Swaps in a minibinder against ribose 5-phosphate isomerase B

The starting design is a helical minibinder of 91 residues that the prediction cannot place with confidence on its target, bacterial ribose 5-phosphate isomerase B. All structures and binding changes here are computed, not measured in a laboratory.

Target sequence: MKSDKRLVIGADHAGYKLKQYLVEHLKKKGYDVLDVGTFDETSVDYPDYAVKVGRRVAGGEFSKGVLVCGSGAGVSIAANKIQGIRAATANDIESAKLIRAHNDANVLTVGSRLVDFQTALRILDTWLETEFEGGRHARRVDKIRLIEKEERS

Starting binder: SLEELAEEAKRAVRELPFEDLKEYGENFIRAAERIKRELGGARELMKVVVAFLQALSEVIRQTKDKKLKRKQKELRDMLEDLYIRLWRLSQ

Folding the sequences together gives this model.
Amino acid sequence: MKSDKRLVIGADHAGYKLKQYLVEHLKKKGYDVLDVGTFDETSVDYPDYAVKVGRRVAGGEFSKGVLVCGSGAGVSIAANKIQGIRAATANDIESAKLIRAHNDANVLTVGSRLVDFQTALRILDTWLETEFEGGRHARRVDKIRLIEKEERS
Amino acid sequence: SLEELAEEAKRAVRELPFEDLKEYGENFIRAAERIKRELGGARELMKVVVAFLQALSEVIRQTKDKKLKRKQKELRDMLEDLYIRLWRLSQ
Repeated sequence: MKSDKRLVIGADHAGYKLKQYLVEHLKKKGYDVLDVGTFDETSVDYPDYAVKVGRRVAGGEFSKGVLVCGSGAGVSIAANKIQGIRAATANDIESAKLIRAHNDANVLTVGSRLVDFQTALRILDTWLETEFEGGRHARRVDKIRLIEKEERS
Repeated sequence: SLEELAEEAKRAVRELPFEDLKEYGENFIRAAERIKRELGGARELMKVVVAFLQALSEVIRQTKDKKLKRKQKELRDMLEDLYIRLWRLSQ
């Protein structure tokens, strides 16, 4: 049985403050949050945190993960190298909805330099509250899985 | 106390040559791995690990020798992994 109230979250130094804000919000909403760092604003390499989040989601320990960097793009690129990860950047609420509803994104990425903290909070809530629609979208997600399988061979 | 352990870790990071800091860190991790599963104990030790990580990150940022910096980052990774294991114990 999978816990819907468990999340893993990470960020590089540019995303550190926003990550702390999101962690406090998630805790207030009753989530059990694993924060894999970074733990201050000292410069770090964002792929290291994308790996820590992505592997735990891909391995099934967590069903969903969150990554924050300056734009969201770098951590999304890095996380998507991990088989089974569908990381997508949402810097507005509509994108947060669509990447869940249509793309079954299992890792949300957010750009701390592109959205304010209140908007990021709403992006996160929208992403968490939106269900995958299935149907024709499931067939397309299956094609994404096939691409992953073919490229590994 | 845990506050004393945090200050000891900060001093070790700031004062020890890396080979001694590495040994200190490995001993710290080994000792932490022996703790019994206690909700309060694991959570309090996680705070010490964060303090250790923050001090280490500052030293890493100031280090110019790339080989030394890589070794320091390896120790940071080990401590981050300890943090995750302690989180699991605190569940």

Each mutant is made from the running best, initially the starting design, and compared with it.

1. Q: Binder Val50, in helix 3, has no reliable contacts to go by. Does V50W leave predicted binding increased, decreased or unchanged? A: Decreased, so the start remains the running best. Neither version docks convincingly, so contacts cannot explain the drop.

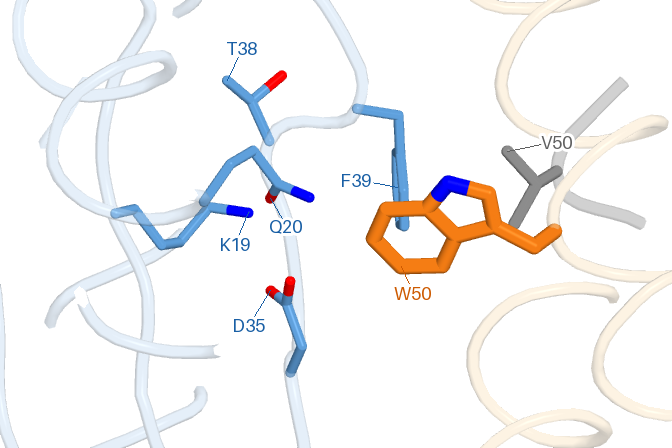
V50W with target Lys19, Gln20, Asp35, Thr38 and Phe39, showing the old side chain in gray, the new in orange and target residues in blue. Here and below, any dashes link polar atoms that lie close in one sampled model; the discussion ignores those that don't recur across predictions.

2. Q: Binder Ser57, also in helix 3, likewise has no settled partner. Briefly, S57G and predicted binding? A: It improves greatly, and the swap is kept. The Gly57 backbone hydrogen-bonds to target Thr42. Losing the side chain probably lets the helix approach this target loop closely.

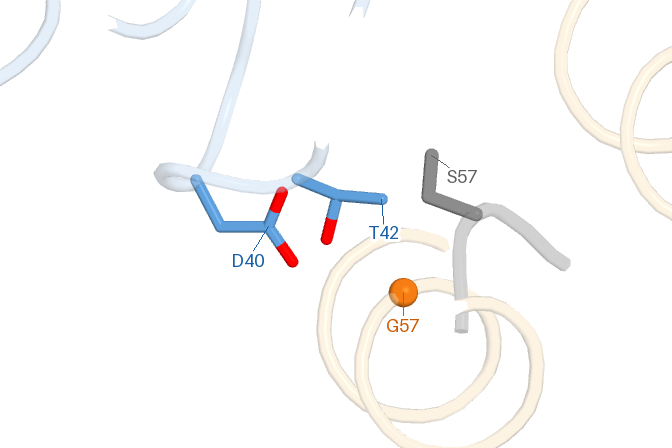
S57G with target Asp40 and Thr42.

3. Q: Binder Arg43 forms a salt bridge with target Asp32, and binder Leu53 rests on target Phe39. Binder Arg88, in helix 4, pairs with target Glu61 but lies near the target's positive Arg56. Do R43K, L53I and R88D together make the binder bind better? A: Yes, predicted binding goes up, and all are carried forward. Lys43 has no steady partner, Ile53 stays on Phe39, and Asp88 pairs with Arg56 while sitting near the like-charged Glu61. Binder Asp81 gains a salt bridge to target Lys52, and binder Ile84 leaves Arg56. The rearranged charges may help, but no swap is isolated.

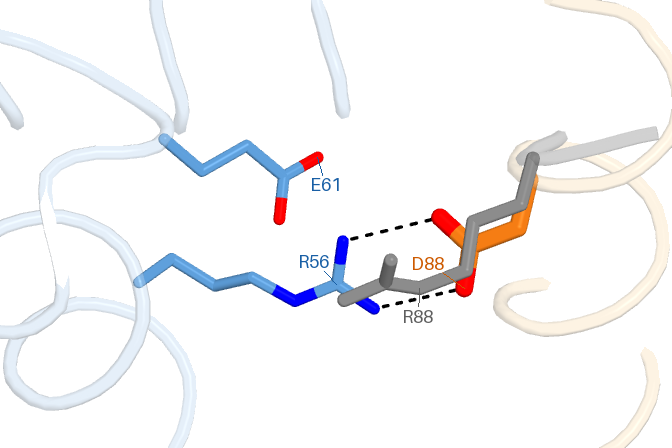
R88D with target Arg56 and Glu61.

4. Q: In binder helix 4, Tyr83 lies against target Phe39, and Asp88 pairs with target Arg56. Do Y83N and D88Y reduce binding? A: No, they increase predicted binding, and both are kept. Asn83 only grazes target Asp35 and Phe39. Tyr88 packs against target Leu34 and Glu61 and hydrogen-bonds to Arg56 and Glu61. A neutral, polar ring plausibly suits this mixed-charge patch, though either swap could contribute.

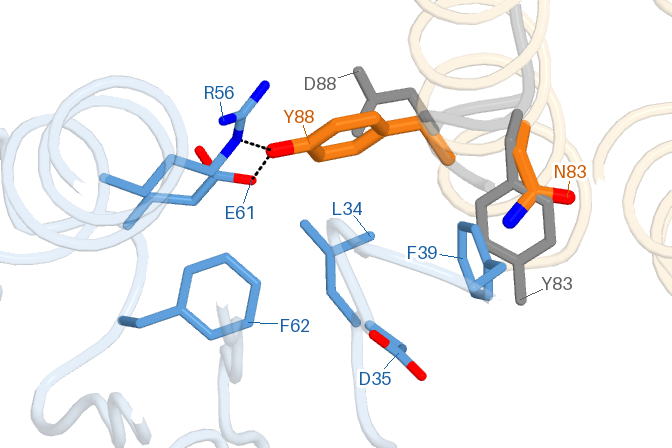
D88Y and Y83N with target Leu34, Asp35, Phe39, Arg56, Glu61 and Phe62.

5. Q: Binder Gln54, in helix 3, hydrogen-bonds to the backbone of target Phe39. Is predicted binding increased, decreased or unchanged by Q54D? A: Sharply decreased, so Gln54 stays. Aspartate loses that bond and brings a negative charge near target Asp40, and both effects probably hurt.

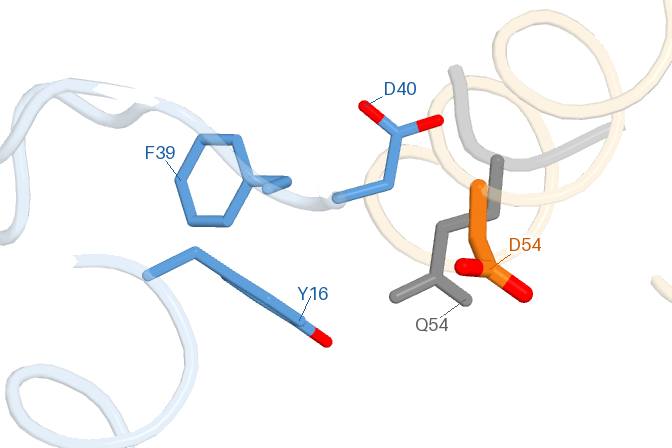
Q54D with target Tyr16, Phe39 and Asp40.

6. Q: Binder Arg61, in helix 3, forms a salt bridge with target Asp40 and meets target Thr42 through packing and a hydrogen bond. What does R61V do to predicted binding? A: It impairs it, and Arg61 stays. Valine still touches Thr42 but cannot make the polar links, the likely cost. Binder Glu80 also loses its hydrogen bond to target Thr38.

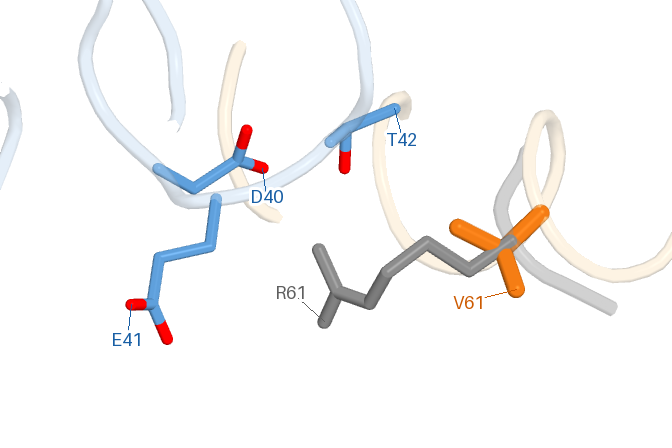
R61V with target Asp40, Glu41 and Thr42.

7. Q: Binder Asn83 just brushes target Asp35 and Phe39. Does N83D make binding better? A: No, predicted binding is far worse, and the swap is dropped. The mutant has no reliable placement. Since the side chains are similar in size, repulsion from Asp35 is a reasonable suspect.

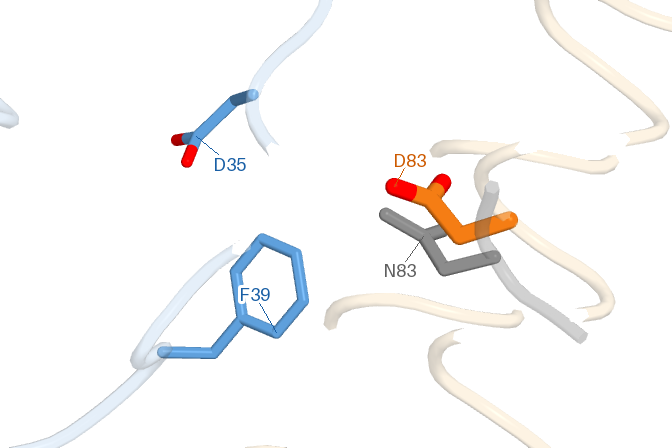
N83D with target Asp35 and Phe39.

8. Q: Binder Ile84, in helix 4, sits against Leu34 and Val36 on a target strand. Does I84V reduce binding? A: No, predicted binding roughly holds, and the running best keeps Ile84. Valine reaches the same residues, suggesting that the extra methyl group matters little.

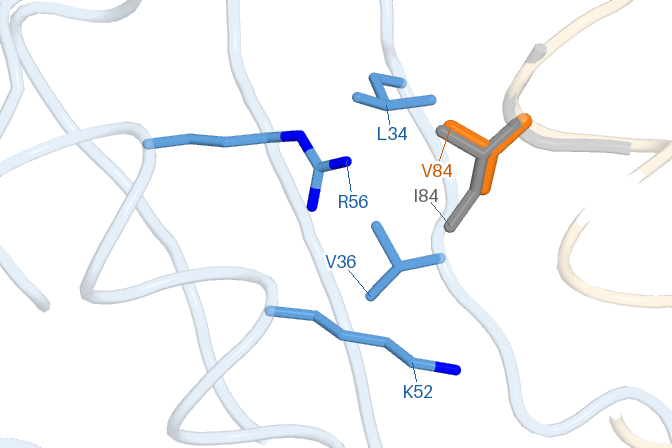
I84V with target Leu34, Val36, Lys52 and Arg56.

9. Q: Q54F replaces the binder amide that bonds to the target's Phe39 backbone. Does predicted binding rise, fall or stay level? A: It falls, so Gln54 remains. The ring lies against target Asp40, and binder Trp87 gains a hydrogen bond to target Asp32. These apparently do not repay the lost backbone bond, which aspartate also lacks.

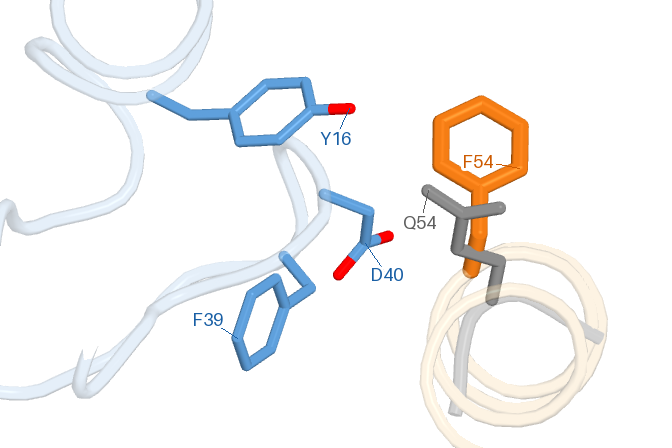
Q54F with target Tyr16, Phe39 and Asp40.

10. Q: In helix 4, binder Arg76 skims target Thr42, Ser43 and Val44. Binder Glu80 hydrogen-bonds to target Thr38 and Tyr49 and packs against Phe39 and Tyr49. Binder Trp87 covers target Asp32, Val33, Leu34 and Phe62 and hydrogen-bonds to the Val33 backbone. In brief, how do R76Q, E80I and W87E affect predicted binding? A: They impair it severely, and none is kept. The binder no longer docks convincingly. Losing Glu80 and Trp87 seems likelier to matter than losing Arg76, but this mutant cannot separate them.

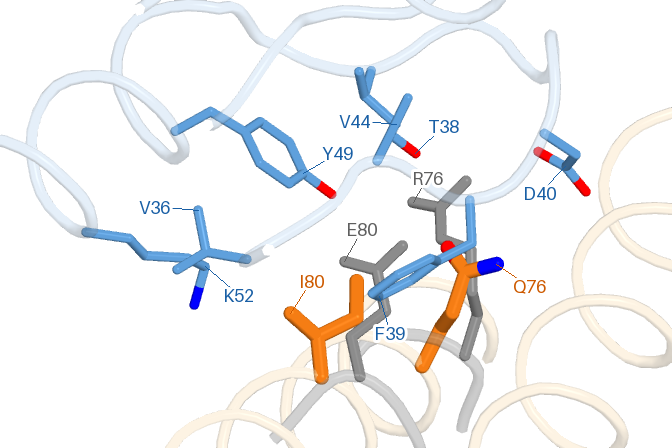
E80I and R76Q with target residues including Thr38, Phe39, Val44 and Tyr49.

11. Q: Binder Lys43 has no steady partner, Arg61 holds target Asp40 and Thr42, and Arg76 skims the same target loop. Do K43E, R61S and R76S improve binding? A: No, the mutant is predicted to bind worse and is set aside. None of the new residues keeps a stable contact, and binder Glu80 again loses its bond to target Thr38. The resemblance to R61V points to position 61, without clearing the other swaps.

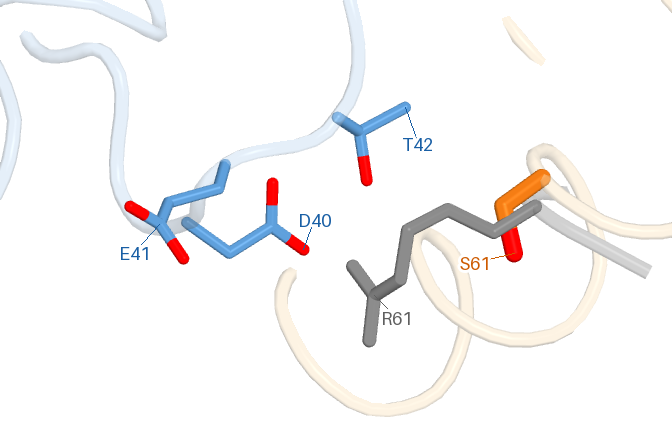
R61S with target Asp40, Glu41 and Thr42.

12. Q: Binder Gly57 bonds through its backbone to target Thr42. Does G57R reduce binding? A: Yes, predicted binding drops steeply, and Gly57 stays. Arg57 finds no lasting partner, binder Ile60 leaves Thr42, and binder Arg61 loses its polar links to target Asp40 and Thr42. Binder Asn83 gains packing with target Phe39, and Trp87 a hydrogen bond to target Asp32. As with serine, a side chain here probably holds the helix off the loop.

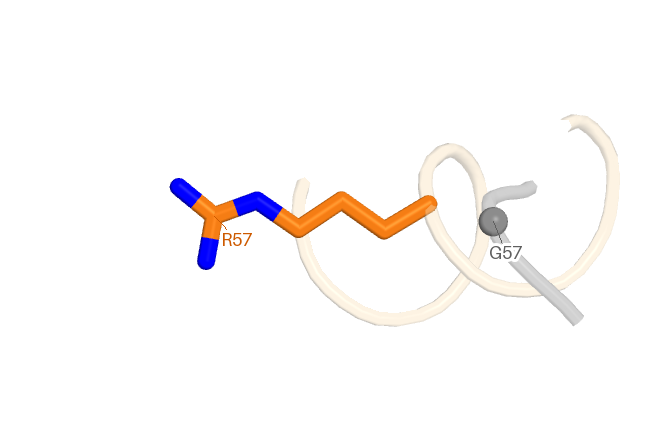
G57R, with the old binder laid onto the new pose and no target residue close enough to draw.

13. Q: Binder Trp87 spans target Asp32, Val33, Leu34 and Phe62 and bonds to the Val33 backbone. Is predicted binding increased, decreased or unchanged with W87L? A: Greatly decreased, so Trp87 stays. This swap alone leaves the binder without a trustworthy pose. Leucine is hydrophobic too, so the broad ring and its hydrogen-bonding NH are probably what count.

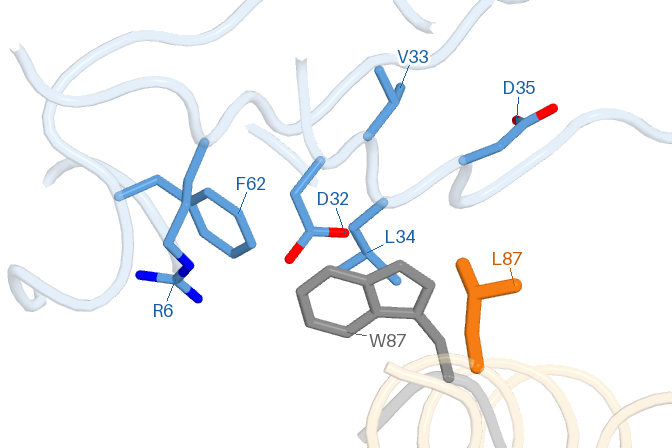
W87L with target Arg6, Asp32, Val33, Leu34, Asp35 and Phe62.

14. Q: Binder Gln54 hydrogen-bonds to the target's Phe39 backbone, Glu80 to target Thr38 and Tyr49, and Tyr88 to target Arg56 and Glu61. Briefly, what do Q54M, E80A and Y88K do to predicted binding? A: They impair it heavily, and all are discarded. No dependable pose remains. Stripping polar links from both helices is the likely cause, with each swap's share unknown.

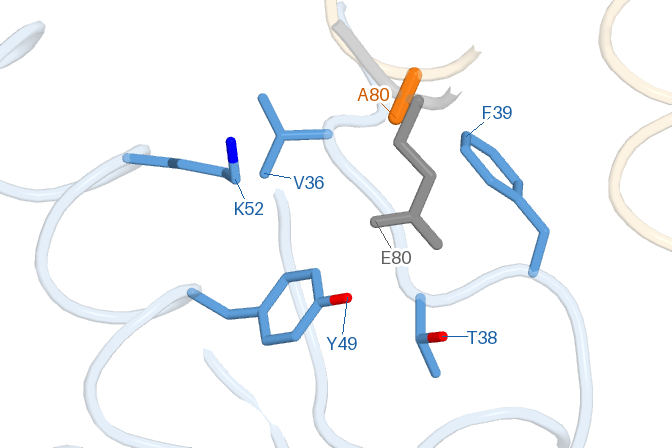
E80A with target Val36, Thr38, Phe39, Tyr49 and Lys52.

15. Q: Binder Lys36, in helix 2, makes no consistent contact with the target. Does K36A make the binder bind better? A: Yes, predicted binding goes up, and this becomes the running best. Ala36 has no steady partner either, so contacts do not explain the gain. Alanine's preference for helices might help.

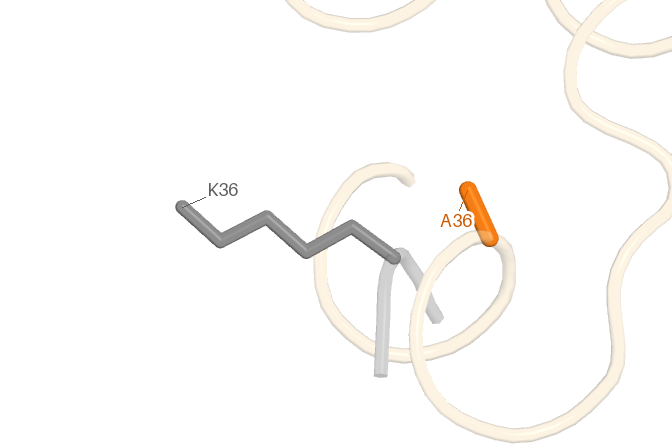
K36A, with no target residue near enough to draw.

16. Q: Binder Ile53, in helix 3, leans on target Phe39. Does I53V weaken binding? A: No, predicted binding stays about the same, and Ile53 is retained. Valine still meets Phe39, and binder Asn83 now packs there too. The position seems to accept various branched hydrophobic side chains.

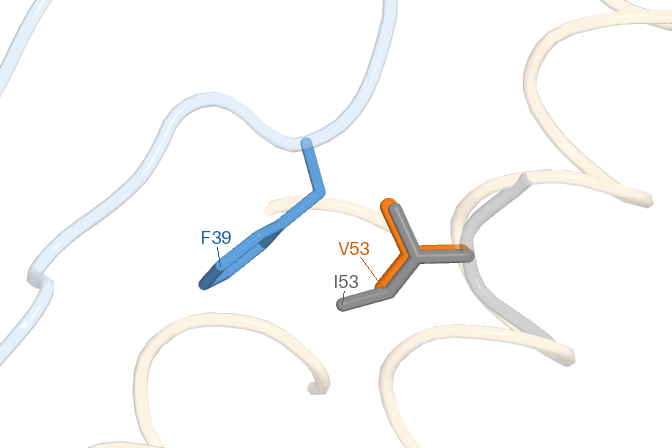
I53V with target Phe39.

17. Q: Binder Val50 and Glu80 both touch target Phe39, and Glu80 hydrogen-bonds to target Thr38 and Tyr49. Do V50A and E80D increase predicted binding, decrease it or leave it unchanged? A: They decrease it greatly, and neither is kept. Ala50 loses steady contact, while Asp80 keeps only the Phe39 packing. Binder Asn83 settles against Phe39, and binder Lys73 loses its bond to the target's Ser43 backbone. Both new side chains seem too short, though their effects are not separated.

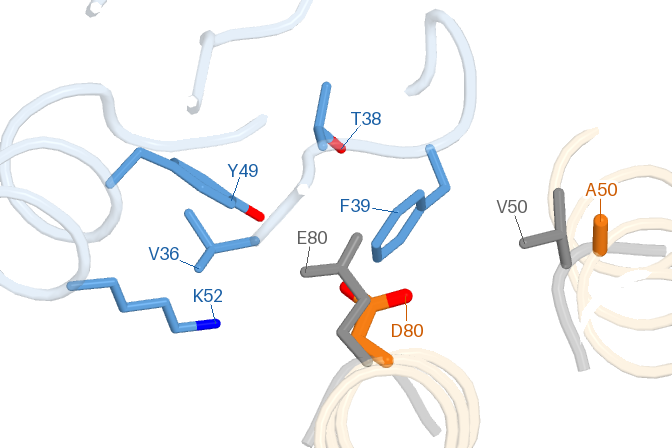
E80D and V50A with target Val36, Thr38, Phe39, Tyr49 and Lys52.

The best design overall is mutant 15, carrying K36A, R43K, L53I, S57G, Y83N and R88Y relative to the start. It has a confidently modelled interface and far better predicted binding than the start. In its final model, binder Lys43 does form a salt bridge with target Asp32, a contact that is not steady in earlier models.

Final binder: SLEELAEEAKRAVRELPFEDLKEYGENFIRAAERIARELGGAKELMKVVVAFIQALGEVIRQTKDKKLKRKQKELRDMLEDLNIRLWYLSQ

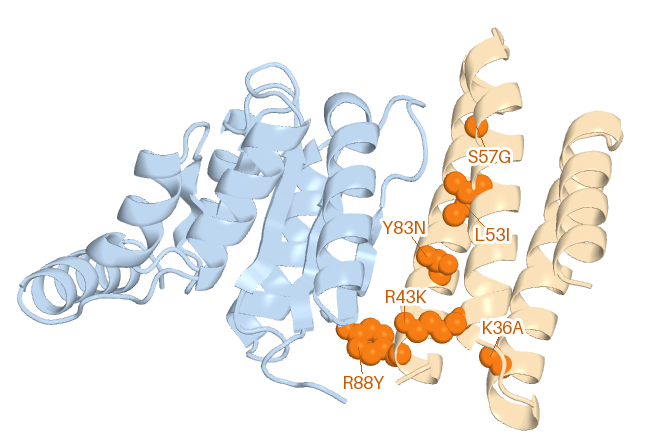
The whole final complex, with the target pale blue, the binder pale orange and side chains that differ from the start as orange spheres.

What does this target want from a binder? Along binder helix 3, the predictions favor a close fit to the target loop from Phe39 to Thr42. That means glycine at 57, glutamine at 54 to bond to the loop's backbone, arginine at 61 to pair with target Asp40, and branched hydrophobic side chains at 50 and 53 against target Phe39.

Along binder helix 4, they favor glutamate at 80 to reach target Thr38 and Tyr49, isoleucine or valine at 84, and tryptophan at 87 across the target strand. Tyrosine at 88 appears to suit target Arg56 and Glu61, although positions 80 and 88 are only ever changed alongside others.

The predictions disfavor a side chain at binder position 57, a smaller residue at 87, and the loss of polar links at 54 or 61. They also strongly disfavor aspartate at 54 or 83, where the binder faces the target's own Asp40 and Asp35.